# Tuning a minibinder against a capsule biosynthesis phosphatase

The target is a capsule biosynthesis phosphatase from Eubacteriales. Its binding site spans several helices and loops, mixing aromatic side chains with acidic and basic ones.

Target sequence: MNKIIFLDVDGVLNSKFWNNDHQREISEGKYVDPEAVKLLGTLVKRTNAKLILHSGWRFWFDESMKPVRPEAEFFANALAKEEISIYGVTPDLTTEEIRKTKKFSLVKADEILKWLDDNSSFTKWVVLDDLDLHNEEVARHQVKTDPEIGLTEKDVEKAIEILK

Starting binder, a helical protein of 85 residues: HRRFGMTIEEAMRIYIDAYFRHRDKLPDEVFEAGEYLLFPLEKAMEDPEGKELYIEMAEDLAKDFRPVDEELAEIYEDIARRLRA

Computed backbone of the complex, before any changes:
Amino acid sequence: MNKIIFLDVDGVLNSKFWNNDHQREISEGKYVDPEAVKLLGTLVKRTNAKLILHSGWRFWFDESMKPVRPEAEFFANALAKEEISIYGVTPDLTTEEIRKTKKFSLVKADEILKWLDDNSSFTKWVVLDDLDLHNEEVARHQVKTDPEIGLTEKDVEKAIEILK
Amino acid sequence: HRRFGMTIEEAMRIYIDAYFRHRDKLPDEVFEAGEYLLFPLEKAMEDPEGKELYIEMAEDLAKDFRPVDEELAEIYEDIARRLRA
């Protein structure tokens, strides 16, 4: 069965408390918590889900999913240590109207749903995001992380249950 | 990016720090707008046809942050100036 994890990074693979304790790493462009990445690795191994990057971070990857900045390279290398690769990214559906009204949370949900519509063989999916995406279908598939601590073991278990 | 403004690296570090500092003071849409501005900023600076919308976003973000973080508001105004250059 084809399974998808839609991944946001900020508030999931980094967090308020991690950032406060790791200011040196952040000053060097090392923006992700290796322990959160290990938890993501556990989730991927237990589900065999493919990872779709959903967030601003997707703009730092090219069409071949190669990082185009050192910060993205560090992130991709951290994923690779846990045997995770980025399968793809969600499309950018922003418009002039969305930018003027700041309804970006509706765009994020539409970007996820558009990806799924274009890839209809994937029937099980979960979203890891700390934000309210203001869409009932997406919310039923979301594990909403706590941005103070990021991804937890409890979140991983919820995601596994959604992907069953 | 030259020294008469903020580097992309510095802008992203400040974005990531501000994301967690101000979460309970401003709507989520403000932080999402920052995300859609800052990650593609380097390419936006190279695209004269798309710049105007990014300039407007930066100016709006400056207004949103000014009541809670004047330094960050000035950073977004600097971004708008750099996009106009």

All structures and outcomes here are computer predictions of how well the two proteins fit together, and none is measured. Each candidate is made from, and compared with, the parent sequence, meaning the best design up to that point.

## 1. R13V

With R13V in helix 1, the binder is less likely to bind, by the model. Its Arg13 rests against the target's Ile26, whereas valine finds no lasting partner, probably because it is too short. The binder's Glu32 also stops packing against the target's Ser105. The parent sequence stands.

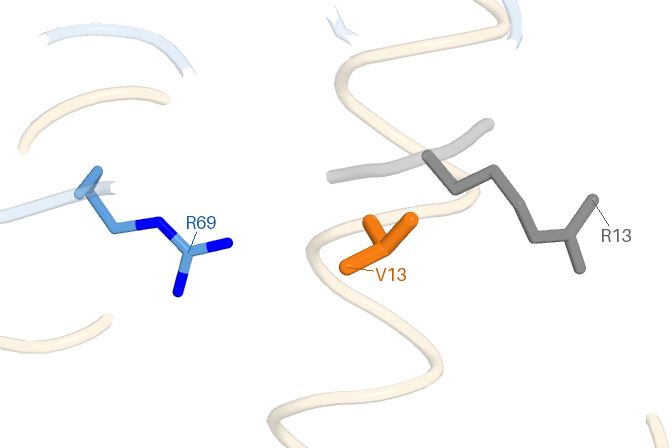
R13V near target Arg69, with the old binder overlaid on the new pose, the old side chain in gray, the new one in orange and the target in blue. Each close-up shows one of several predicted models, with close polar atoms joined by dashes; a bond that most other predictions lack is treated as absent in the text.

## 2. M12F and P40K

Pairing M12F in helix 1 with P40K in helix 2 makes binding more likely, according to the model. Phe12 keeps methionine's contacts with the target's Tyr31 and Trp60 and adds Trp57, placing a ring among rings. Lys40 lies against the target's Phe59, as proline does, and also forms a salt bridge with its Asp92.

Either gain could explain the result, and neither is tested alone. Both mutations enter the parent sequence.

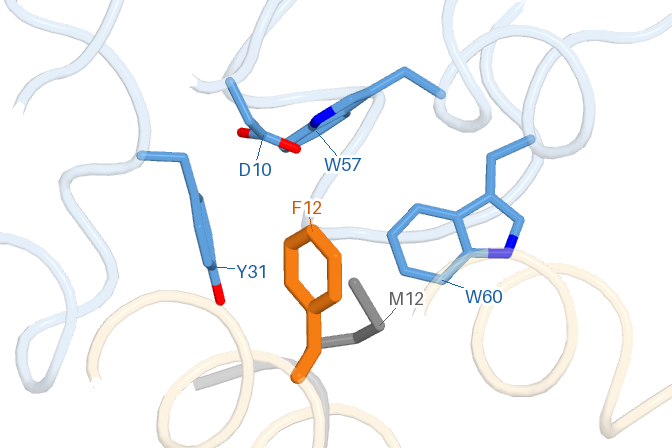
M12F beside target Asp10, Tyr31, Trp57 and Trp60.

## 3. F39G

The model finds F39G, in helix 2, far less likely to bind. The binder's Phe39 nestles among the target's Gly56, Trp57, Phe59 and Trp60, with a backbone hydrogen bond to Trp60. With glycine there, the binder cannot be placed reliably. Losing the ring probably empties this hydrophobic patch, and glycine may also loosen the helix. Phe39 stays.

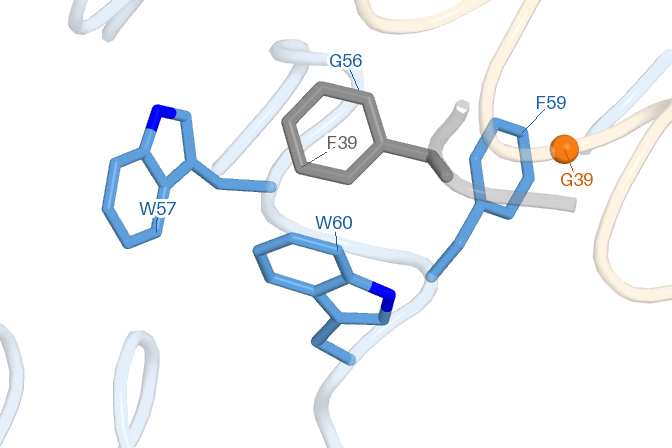
F39G overlaid on the parent's pose, with target Gly56, Trp57, Phe59 and Trp60.

## 4. D17N and F39G

Combining D17N in helix 1 with F39G leaves the candidate far less likely to bind in the prediction. In the parent, Asp17 hydrogen-bonds to the target's Asn19, but no dependable structure emerges to show what asparagine does. Since F39G causes a large loss alone, this says little about D17N. Both are dropped.

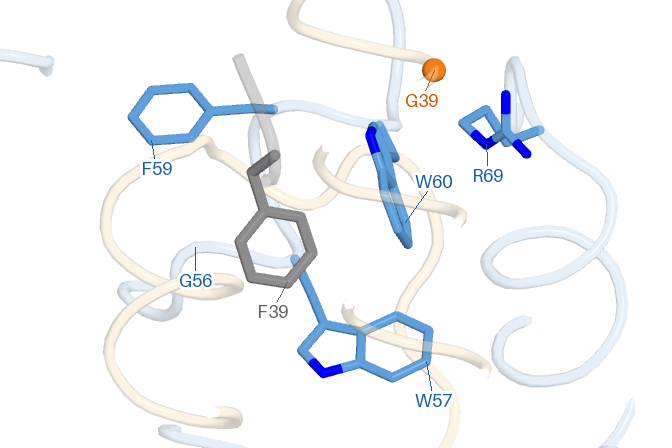
F39G from this pair, overlaid on the parent's pose near target Trp57, Phe59, Trp60 and Arg69.

## 5. R13F

R13F gives a binder that the model rates more likely to bind. In the current parent, Arg13 touches the target's Ile26 and Ser27 and hydrogen-bonds to Tyr31 and the Ser27 backbone. Phenylalanine instead lies against the target's Arg24, Lys30 and Tyr31.

A broad ring can cover both a tyrosine and the hydrocarbon stems of basic residues, which may explain why it helps where the small valine hurts. R13F joins the parent sequence.

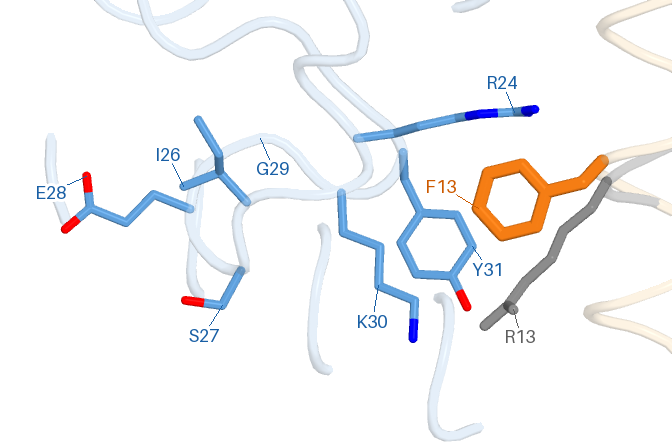
R13F with target residues including Arg24, Ile26, Ser27, Lys30 and Tyr31.

## 6. F20T and R23V

F20T in helix 1 and R23V in the following loop together make predicted binding far less likely. The parent's Phe20 covers the target's Gly11, Asn14, Ser15, Lys16 and Asn19, while Arg23 leans on its Pro147. The candidate has no trustworthy docked position. Both replacements are short and may fail to reach those partners, but their effects cannot be separated. Neither is kept.

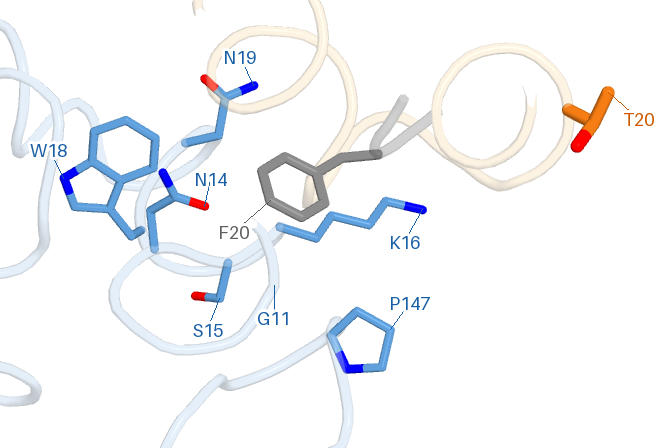
F20T overlaid on the parent's pose, near target Gly11, Asn14, Ser15, Lys16 and Asn19.

## 7. R23I

On its own, R23I is far less likely to bind, by the model. Arginine's contact with the target's Pro147 disappears, and the binder shifts, leaving isoleucine grazing the target's Lys102. The binder's Ala33, Tyr36 and Tyr54 lose their contacts with the target's Lys102, Phe104 and Arg99, respectively. Arg23 seems to help seat the whole binder, and it is retained.

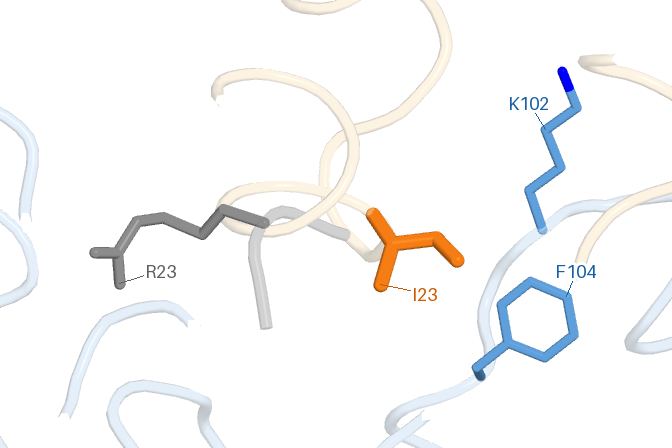
R23I with target Lys102 and Phe104, the old binder overlaid on the new pose.

## 8. E32D and F39E

Two mutations in helix 2, E32D and F39E, make binding far less likely in the model. The parent's Glu32 hydrogen-bonds to the backbone of the target's Ser105 and touches its Leu131. No reliable complex is predicted for the candidate. Glutamate at 39 would bring a charge into the target's aromatic patch, a plausible cause, though shortening residue 32 may contribute. The parent is unchanged.

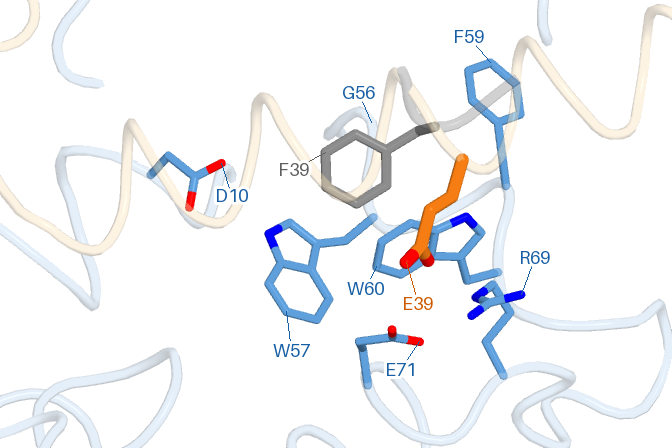
F39E overlaid on the parent's pose, near target Gly56, Trp57, Phe59 and Trp60.

## 9. I8A

I8A, in helix 1, is about as likely to bind as the parent, by the model. Ile8 sits against the target's Trp60 and Arg69, while alanine only brushes these and Glu71. That packing apparently adds little, and the parent keeps Ile8.

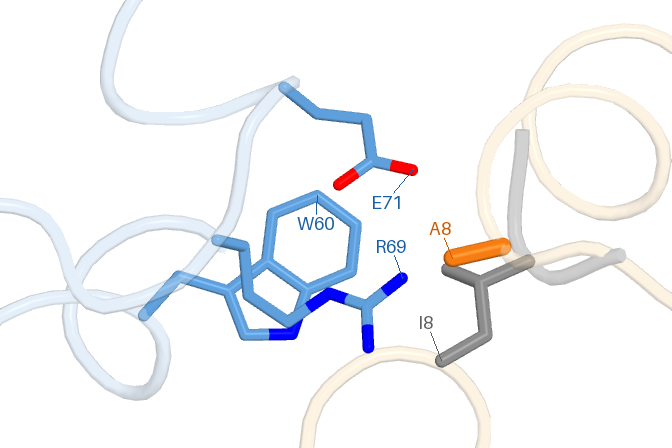
I8A beside target Trp60, Arg69 and Glu71.

## 10. I8F and F39W

With I8F and F39W, the computed chance of binding falls sharply. Phe8 touches the same target residues as isoleucine. Trp39 also keeps its predecessor's packing partners, but lacks the backbone hydrogen bond to the target's Trp60. The larger ring may sit awkwardly, although such similar contacts hardly explain so large a drop. Both mutations are discarded.

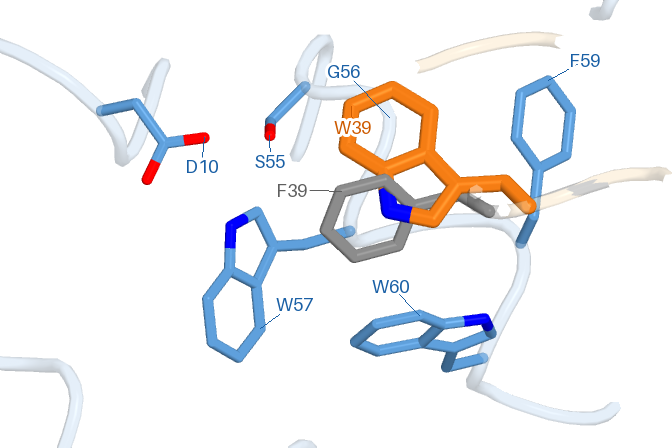
F39W among target residues including Gly56, Trp57, Phe59 and Trp60.

## 11. Y54L and D64L

In helix 3, Y54L and D64L yield a candidate predicted less likely to bind. Tyr54's contact with the target's Arg99 is lost, as is Asp64's salt bridge to its Lys102, and neither leucine finds a steady partner. The binder's Leu53 picks up Arg99, apparently without making up the difference. The parent stays as it is.

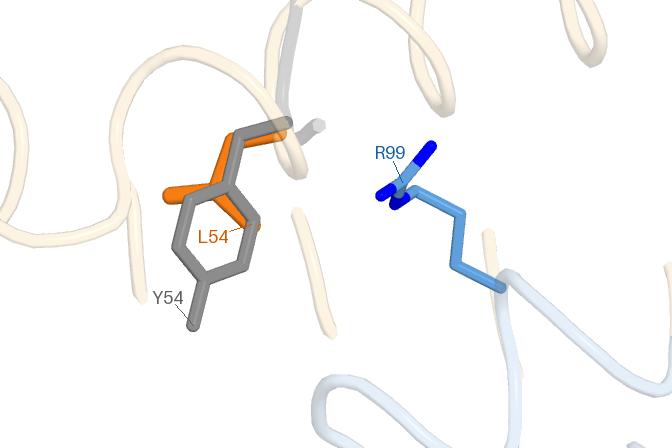
Y54L beside target Arg99.

## 12. F20Y and F39Y

F20Y and F39Y each add a hydroxyl, and the model judges the pair far less likely to bind. Tyr20 hydrogen-bonds to the target's Asn14 and Gly11 backbone. Tyr39 keeps the old contacts and adds a hydrogen bond to its Trp57. Elsewhere, the binder's Asp28 leaves the target's Leu131.

These contacts do not account for the drop, though stripping water from the hydroxyls may cost more than the new bonds repay. Both phenylalanines remain.

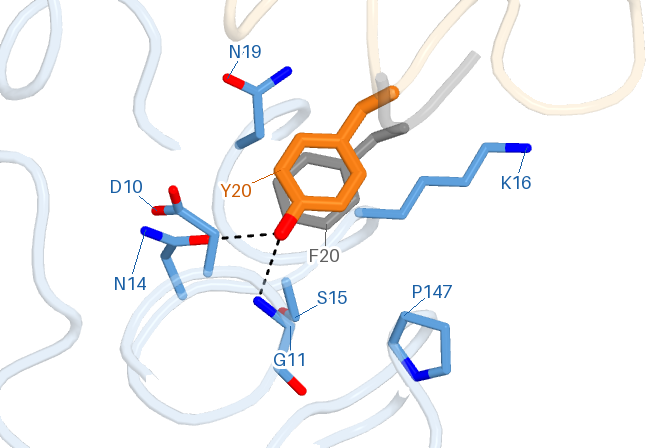
F20Y with target residues including Gly11, Asn14, Ser15, Lys16 and Asn19.

## 13. F12W and D17T

F12W and D17T leave the modelled likelihood of binding roughly unchanged. Trp12 keeps the target's Tyr31 and Trp57 while trading Asp10 for Ile26. Thr17 preserves the hydrogen bond to the target's Asn19 and adds one to Gln23. Each appears to do much the same job as before, and neither is carried forward.

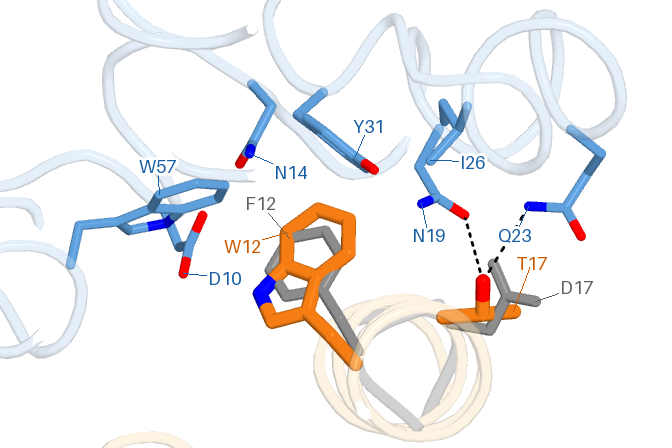
F12W and D17T near target Asn19, Gln23, Ile26, Tyr31 and Trp57.

## 14. I8K

By the model, I8K is far less likely to bind. Lysine gives up isoleucine's contacts with the target's Trp60 and Arg69. The binder's Asp17 and Tyr19 also lose their hydrogen bonds to the target's Asn19 and Asp130.

Because alanine is tolerated here, lost packing is an unlikely explanation, and repulsion from the positive Arg69 fits better. The mutation is dropped.

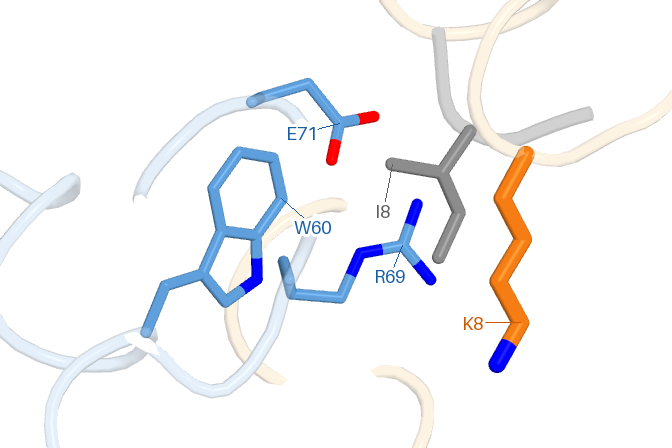
I8K with target Trp60, Arg69 and Glu71.

## 15. I16M and F20W

The helix 1 pair I16M and F20W is predicted to be about as likely to bind as the parent. Met16 keeps the target's Asp10 and adds Tyr31, while Trp20 extends phenylalanine's footprint to Asp10 and Pro147. Losses elsewhere may offset this, including the hydrogen bond from the binder's Tyr19 to the target's Asp130. The parent is retained.

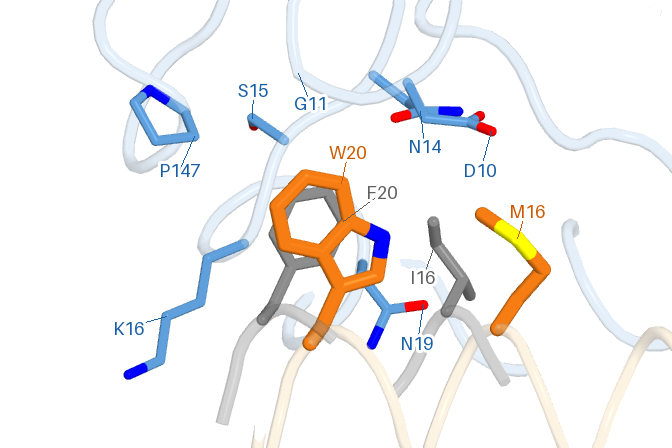
F20W and I16M near target Asp10, Gly11, Asn14, Asn19 and Pro147.

## 16. E9D and E32D

E9D in helix 1 and E32D in helix 2 make binding less likely, according to the model. Glu9 forms a salt bridge with the target's Lys30 and a hydrogen bond with its Tyr31, whereas Asp9 only skims the surface. Asp32 touches the target's Phe104 in place of Ser105 and Leu131. The charges are unchanged, so lost reach at one or both positions is the likely cause. Neither mutation is adopted.

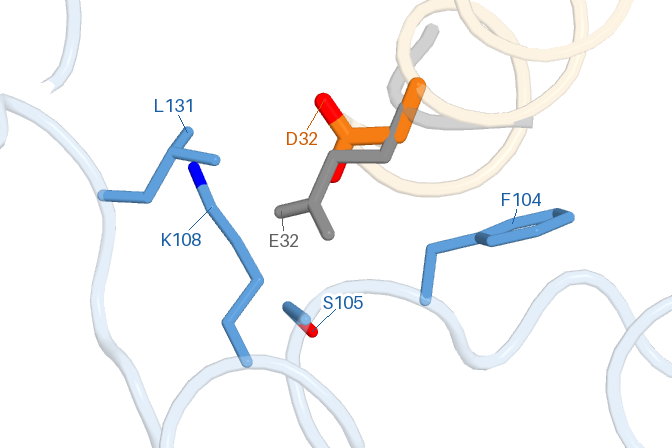
E32D with target Phe104, Ser105, Lys108 and Leu131.

## What this target wants

The best design is candidate 5, which carries M12F, R13F and P40K. By the model, it is far more likely to bind than the starting binder, and its interface is predicted with confidence.

Final sequence: HRRFGMTIEEAFFIYIDAYFRHRDKLPDEVFEAGEYLLFKLEKAMEDPEGKELYIEMAEDLAKDFRPVDEELAEIYEDIARRLRA

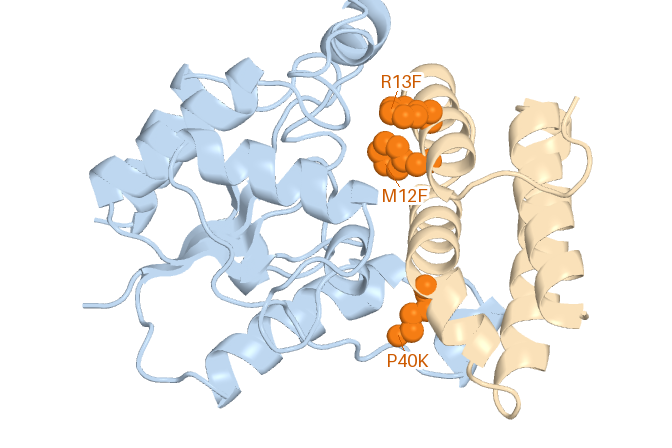
The final complex, with the target in pale blue, the binder in pale orange and side chains that differ from the start as orange spheres.

The predictions favor phenylalanine at binder position 39, set against the target's Gly56, Trp57, Phe59 and Trp60. Every candidate replacing it fares far worse, though only glycine is tested alone. They also favor rings on helix 1: Phe13 against the target's Tyr31 and, on evidence from paired mutations, Phe12 and Phe20, where tryptophan also appears acceptable.

Around these rings, the preferred binder keeps Arg23 in its loop and long glutamates at 9 and 32. Its Lys40, Tyr54 and Asp64 meet the target's Asp92, Arg99 and Lys102, respectively, although these three and the glutamates are only tested in pairs.

The predictions argue against lysine at binder position 8, valine at 13 and isoleucine at 23. They also disfavor tyrosines at 20 and 39 together, despite the extra hydrogen bonds.